# A minibinder on the helical flank of a type III pantothenate kinase

The binder covered a largely nonpolar patch on a type III pantothenate kinase from an unclassified Gemmatimonadota bacterium. Helices from both ends of the target chain formed this surface, and an exposed β-strand bordered it. The 63-residue binder laid two helices against the patch and ran its N-terminal loop along the strand. All complexes described here were modeled, and the binding outcomes are predictions rather than measurements.

Target sequence: MPVTRQIAKSFGADRIANALAVLDRYPGDAIVVDFGTATTFDCVTADRRFIGGSIMPGLRTSAEQLVRRAAKLTATDLVPPRRAIGRTTEEHLQGGILFGTADAIDGMIRRIRAEWPGEQSPEVVATGGLATLIAPLTTTITRVDPDLTLHGLRLAARALRLPA

Starting binder: QFDFENMDFGELDFGDPAFVARMERNTREIRREAIRAGEFSREEVERAYQLMMAMIRLLARMR

Predicted complex (target, then binder):
Amino acid sequence: MPVTRQIAKSFGADRIANALAVLDRYPGDAIVVDFGTATTFDCVTADRRFIGGSIMPGLRTSAEQLVRRAAKLTATDLVPPRRAIGRTTEEHLQGGILFGTADAIDGMIRRIRAEWPGEQSPEVVATGGLATLIAPLTTTITRVDPDLTLHGLRLAARALRLPA
Amino acid sequence: QFDFENMDFGELDFGDPAFVARMERNTREIRREAIRAGEFSREEVERAYQLMMAMIRLLARMR
């Protein structure tokens, strides 16, 4: 499965797998927020349409850029500080990266919801390796599903083993 | 490399048979390119191809 998933990523299939999985697990329309190499917003309607999305820099990439510029920090733990106004260099980096990402997610979701077609409010489903870290800091993420992409791939694998 | 960047987002409708046919054609083309590139074995590429095609077809059949 890991090698097959690696090749499926080469096909760019992750977004298709996410769409399949989110429509399978969650009734109605959905926004998938995937915390991968980049952070992506995929907007999917219940009638199987991908109506668009957005891409922003990944949290880990952003953190690595800041750590590289702040010569004193060789590694910053991705842990939320107690307060947004930091007193140490570490707290400055942690707060800016983590609270900044969470607020960017909420801001983007509010914009996307304002443009959503029809009256149905989409489920906001977070996935990817950093979803469990960031989702509690947000107000707009309604579900955390860390295995969403894998669920989509499993549905496909199951279908290949079960003839019609 | 796999590349859906050039697809029109207004045409990503898995309920539309013409769109589904285009996705299947593109997936077959990517399969051919992946085999030609040789980064992965034929068996690995074929397995990924079959998974991608299954996902397209499941989406096309969903209600």
């Amino acid at each position: 499965m890991p090698v097959t998933r690696q090749i499926a990523k080469s096909f760019g299939a992750d977004r298709i797998a996410n769409a399949l999985a989110v429509l399978d697990r969650y009734p109605g329309d959905a926004i998938v927020v995937d915390f991968g190499t980049a952070t992506t917003f995929d907007c999917v309607t219940a009638d199987r349409r991908f109506i668009g999305g957005s891409i922003m820099p990944g949290l880990r990439t952003s953190a690595e850029q800041l750590v590289r510029r702040a010569a004193k920090l060789t590694a910053t733990d991705l842990v939320p500080p107690r307060r947004a106004i930091g007193r140490t260099t570490e707290e400055h980096l942690q707060g800016g990266i983590l609270f900044g990402t969470a607020d960017a997610i909420d801001g983007m979701i509010r914009r996307i919801r304002a443009e959503w077609p029809g009256e149905q409010s989409p489920e906001v489903v977070a996935t990817g390796g950093l979803a469990t870290l960031i989702a509690p800091l947000t107000t707009t993420i309604t579900r955390v599903d860390p295995d969403l992409t894998l669920h989509g791939l499993r549905l496909a694998a199951r279908a290949l083993r079960l003839p019609a | 490399q796999f590349d859906f960047e050039n697809m029109d987002f207004g045409e990503l409708d898995f309920g539309d048979p013409a769109f589904v046919a285009r996705m299947e054609r593109n997936t077959r083309e990517i399969r051919r390119e992946a085999i030609r590139a040789g980064e992965f074995s034929r068996e690995e590429v074929e397995r990924a191809y079959q998974l991608m095609m299954a996902m397209i077809r499941l989406l096309a059949r969903m209600r």

Each mutant was made from, and compared with, the best design so far, called the reference. The starting binder was the first reference.

## 1. F2L

With F2L present, the binder's predicted hold on the target stayed about the same. Binder Phe2, in the N-terminal loop, had only grazed target Phe11 and Gly12, and leucine made no persistent contact. The ring apparently contributed little, and the reference stood.

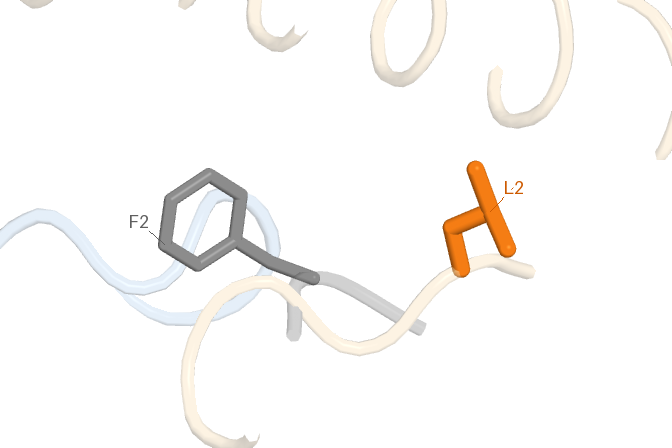
F2L, with the old binder overlaid on the new pose, the old side chain gray and the new orange; target residues, blue in later views, are too distant to appear. Dashes in these pictures mark polar contacts in a single prediction; some don't hold up in repeat predictions, and the text doesn't count them.

## 2. M55V

Predicted engagement of the target by the M55V mutant waned. From the second helix, binder Met55 had reached target Ala13, Ile16, Ala17, Leu20, Leu153 and Ala156. Valine retained only Ile16 and Leu20, suggesting that a short, branched side chain could not span the groove between the target's helices.

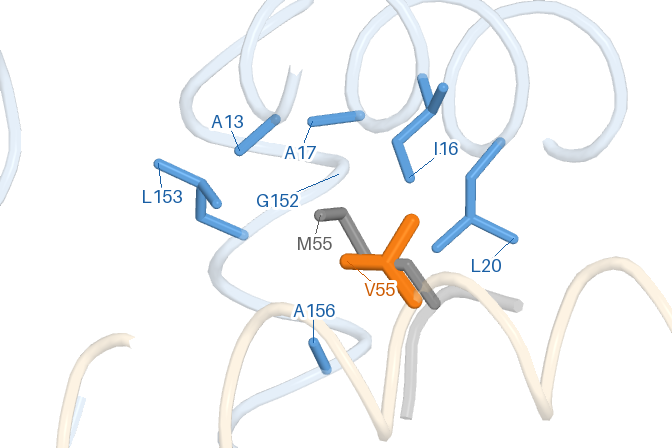
M55V among target Ala13, Ile16, Ala17, Leu20, Leu153 and Ala156.

## 3. I30V and E44L

As far as predicted binding went, I30V with E44L was detrimental. In the binder, Ile30 of the first helix had rested against target Phe11, and Glu44 of the second against target Val3 and Ile7. Neither replacement kept a stable contact, so either loss could have been responsible.

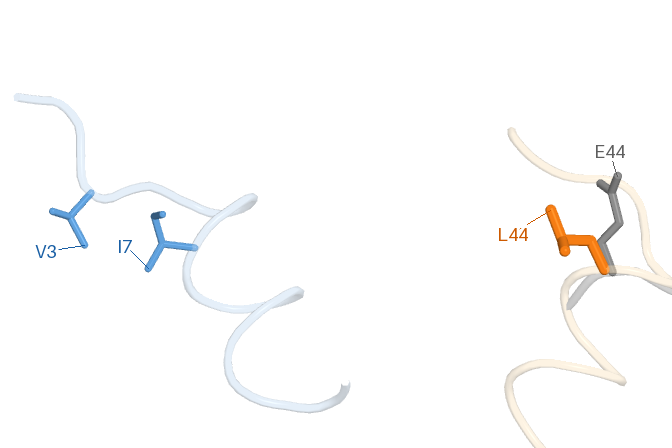
E44L beside target Val3 and Ile7.

## 4. Q50R and L51I

Given Q50R and L51I, the modeled grip was essentially unchanged. Arginine at binder position 50 lay against target Leu160, as glutamine had. Binder Leu51 had met target Ala156, Ala157 and Leu160, whereas isoleucine only brushed that helix. Close packing here seemed dispensable, and the reference was retained.

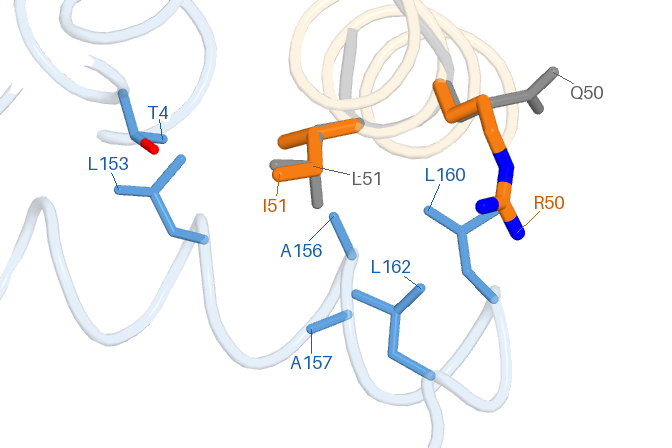
L51I and Q50R near target Leu153, Ala156, Ala157 and Leu160.

## 5. F4G

Computed engagement by the F4G mutant persisted at about the same level. Binder Phe4 had skimmed target Phe11 and Gly12, and glycine gave up even that. In this reference, the loop's ring seemed to bear little load.

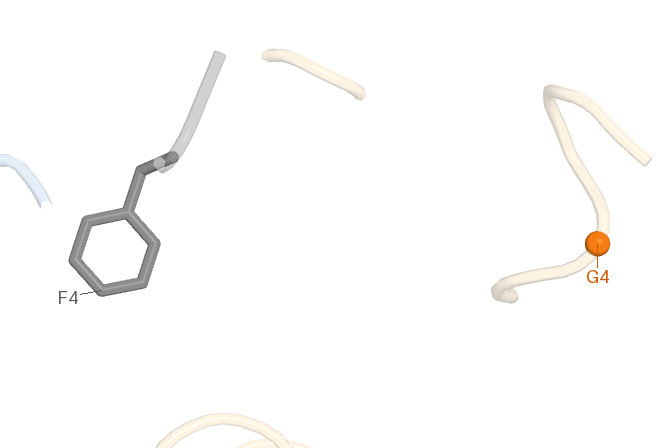
F4G, with the old binder overlaid on the new pose and no target residue near enough to draw.

## 6. R61Y

For predicted binding, R61Y was severely detrimental. At the end of the binder's second helix, both arginine and tyrosine made only glancing contact with target Arg48. The contacts did not explain so large an effect.

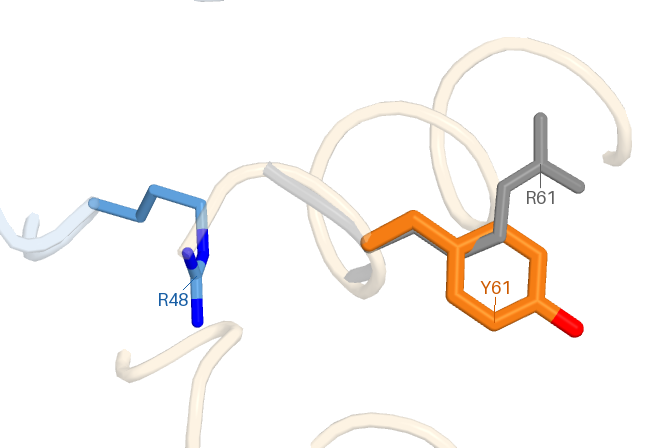
R61Y next to target Arg48.

## 7. D13S and E44D

With D13S and E44D in place, the predicted hold loosened. Binder Asp13 had leaned on target Arg49, which the uncharged serine scarcely reached. The shortened acid at binder position 44 kept target Val3 but lost Ile7. Binder Leu12 also stopped resting on target Phe50, and new contacts elsewhere evidently did not compensate. Neither substitution could be singled out.

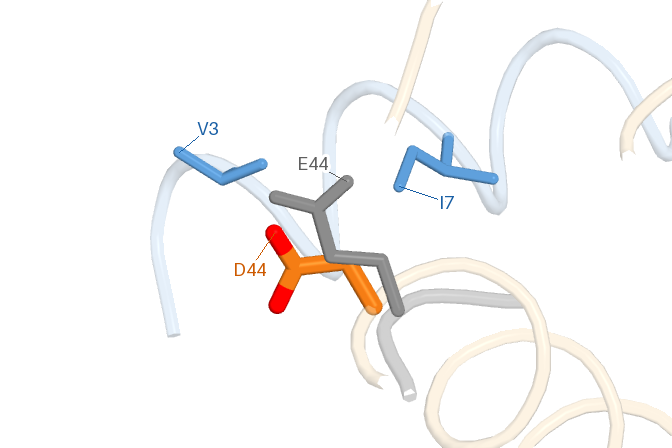
E44D beside target Val3 and Ile7.

## 8. L59V and A60D

Predicted engagement by the L59V/A60D mutant fell sharply. Binder Leu59 had touched target Leu20, and both it and binder Ala60 had made backbone hydrogen bonds to target Arg48. The mutant could not be placed reliably. Valine and aspartate both favor helices less than the residues they replaced, so either might have unsettled this helix end.

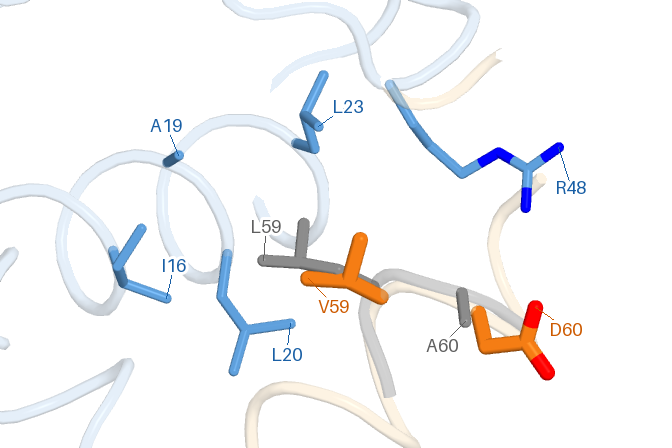
L59V and A60D, overlaid on the earlier pose, near target Ile16, Ala19, Leu20, Leu23 and Arg48.

## 9. D13E and F14P

In terms of modeled binding, D13E with F14P was highly detrimental. Binder Asp13 had adjoined target Arg49, while binder Phe14 had shared a main-chain hydrogen bond with target Arg48. No trustworthy binding mode emerged. Proline lacks an amide hydrogen and could have disrupted the strand pairing, although its effect was not isolated.

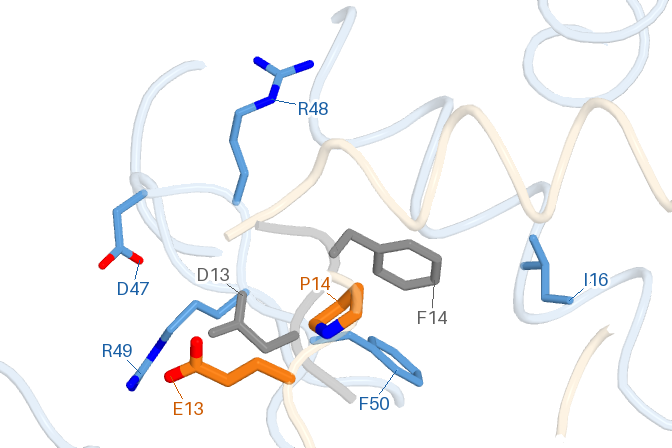
F14P and D13E alongside target Asp47, Arg48, Arg49 and Phe50.

## 10. L12I

With L12I present, the predicted hold tightened. Like leucine, isoleucine lay against target Phe50 and shared a backbone hydrogen bond with it. Binder Phe4 gained contacts with target Arg15, Ile16 and Phe50, while some others lapsed, including that of binder Asp13 with target Arg49. A β-branched residue favors an extended backbone and may have seated the loop better along the strand. This mutant became the reference.

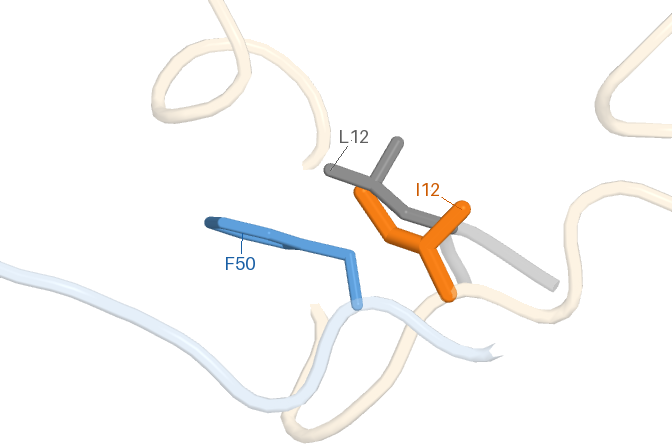
L12I against target Phe50.

## 11. F2M and L59F

Computed engagement by the F2M/L59F mutant dropped steeply. Binder Phe2 had been peripheral, but binder Leu59 had nestled among target Ile16, Ala19 and Leu20. The mutant had no dependable pose. Suspicion fell on the bulky ring at position 59, though this pair could not settle the matter.

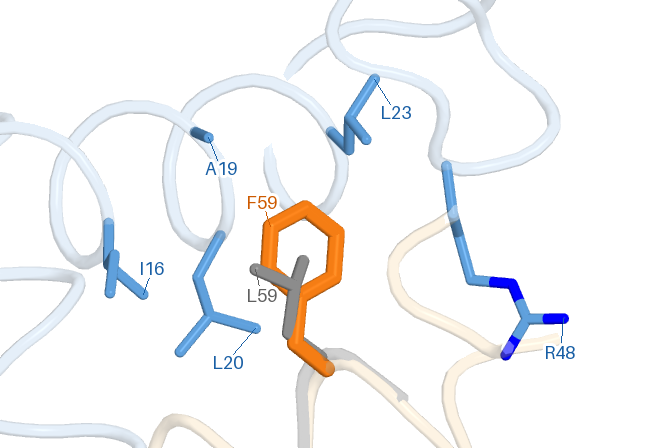
L59F near target Ile16, Ala19, Leu20, Leu23 and Arg48.

## 12. D3G and L59F

For expected binding, D3G with L59F was strongly detrimental. Glycine removed the faint contact of binder Asp3 with target Arg15. Binder Phe59 kept target Ala19 and Leu20 and reached Leu23 and Arg48, but lost Ile16. The ring may have been displaced from the site that leucine filled.

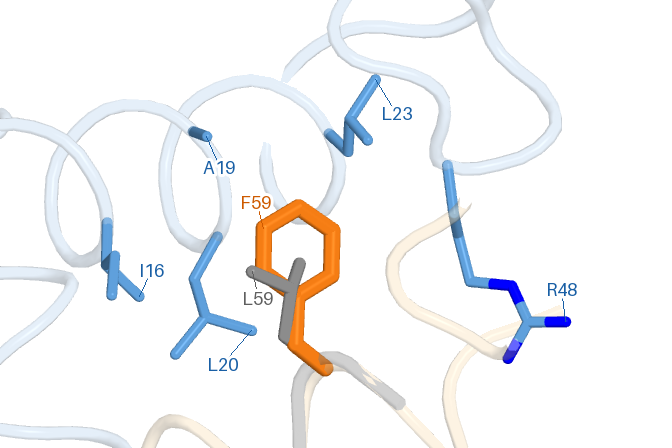
L59F among target Ile16, Ala19, Leu20, Leu23 and Arg48.

## 13. A48L and Q50L

With A48L and Q50L together, the modeled hold hardly changed. Leucine at binder position 48 added target Ala8 to alanine's partners, Ile7 and Phe11, and binder Leu50 sat closer against target Leu160 than glutamine had. Other contacts around target Phe11 came and went. The extra nonpolar bulk brought no clear gain and was not kept.

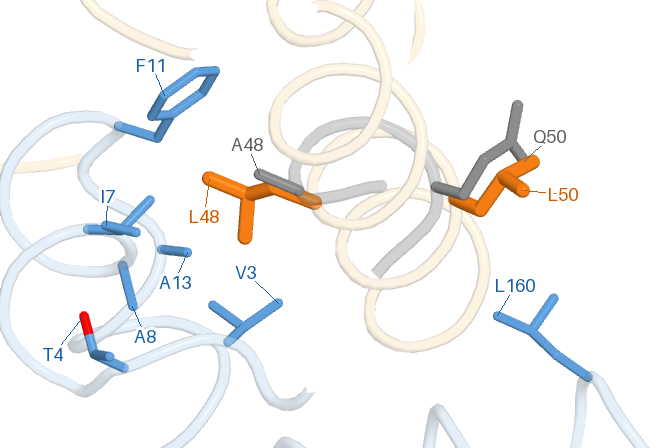
A48L and Q50L near target Ile7, Ala8, Phe11 and Leu160.

## 14. L51S and I56T

Predicted engagement by the L51S/I56T mutant intensified. Binder Leu51 had contacted target Thr4, Ala156, Ala157, Leu160 and Leu162, whereas serine only skirted the area. Neither isoleucine nor threonine at binder position 56 had a lasting target contact. Binder Met55 gained contact with target Ile16, perhaps through a small shift of the helix, but the cause of the improvement remained unclear. Both substitutions entered the reference.

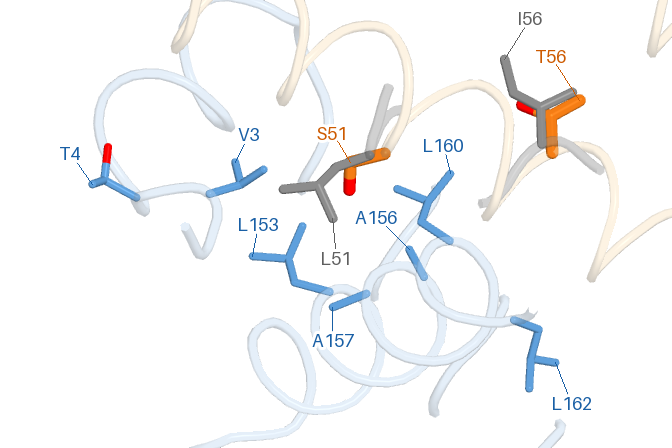
L51S and I56T, with target Val3, Thr4, Ala156, Ala157, Leu160 and Leu162.

## 15. L59F

As far as predicted binding went, L59F alone was severely detrimental. Binder Leu59 had fitted against target Ile16, Ala19 and Leu20, with a backbone hydrogen bond to Arg48, and phenylalanine left no credible pose. This isolated the substitution shared by mutants 11 and 12, and suggested that the site could not readily accommodate the ring.

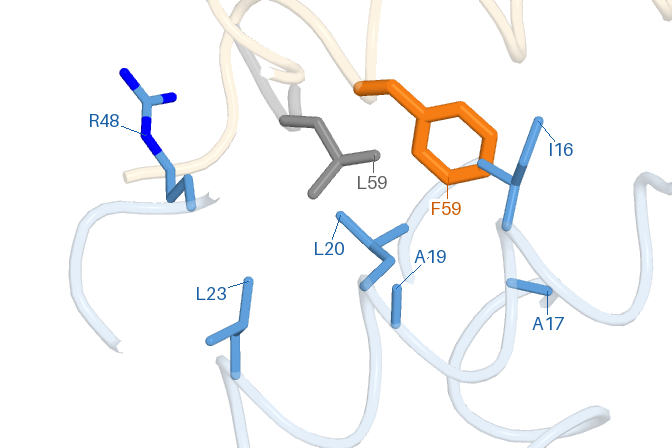
L59F near target Ile16, Ala17, Ala19, Leu20, Leu23 and Arg48.

## 16. D8V and S51Y

Given D8V and S51Y, the predicted hold remained much the same. Binder loop position 8 made no sustained target contact with either side chain. Tyrosine at binder position 51 covered target Val3, Leu153, Ala156, Ala157 and Leu160, far more than serine had. The added contact brought no evident benefit, and the reference stood.

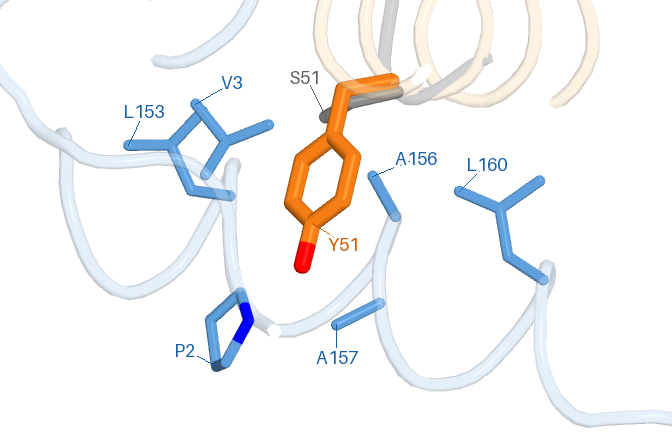
S51Y among target Val3, Leu153, Ala156, Ala157 and Leu160.

## The final design and what the target favored

Mutant 14 was the best overall. It carried L12I, L51S and I56T, and was predicted to bind better than the starting design, with a confidently modeled interface.

Final binder: QFDFENMDFGEIDFGDPAFVARMERNTREIRREAIRAGEFSREEVERAYQSMMAMTRLLARMR

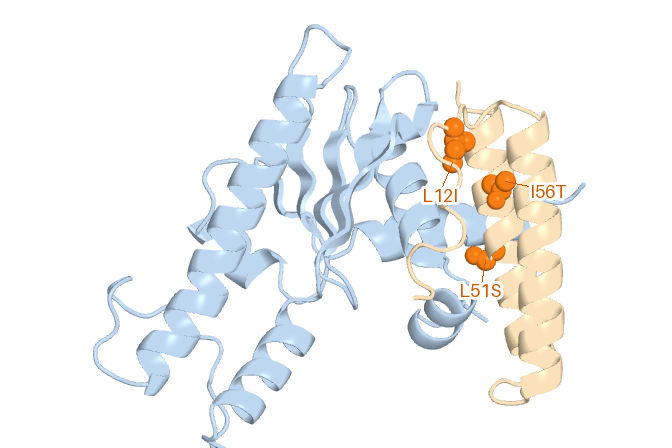
The final complex, with the target pale blue, the binder pale orange and the side chains that differ from the start as orange spheres.

The predictions favored aliphatic side chains of the right shape along the binder's second helix. Position 55 needed methionine's reach across the groove from target Ile16 to Ala156, and position 59 suited leucine beside target Ile16, Ala19 and Leu20. Binder Ile30, Ala48 and Met52 surrounded target Phe11, while binder Ala54 and Leu58 met the target's C-terminal helix.

At the strand edge, the models favored isoleucine at binder position 12 and backbone hydrogen bonds from binder Ile12 and Phe14 to target Phe50 and Arg48. Binder Glu11 added a salt bridge to target Arg49, and the end of the second helix also hydrogen-bonded to Arg48.

The predictions argued against valine at binder position 55, phenylalanine at 59 and tyrosine at 61. Proline at 14, valine at 59, aspartate at 60 and changes at 13, 30 and 44 also warranted caution, though they were tested only in pairs. Binder positions 48, 50 and 51 accepted varied side chains, but extra bulk there brought no clear predicted gain.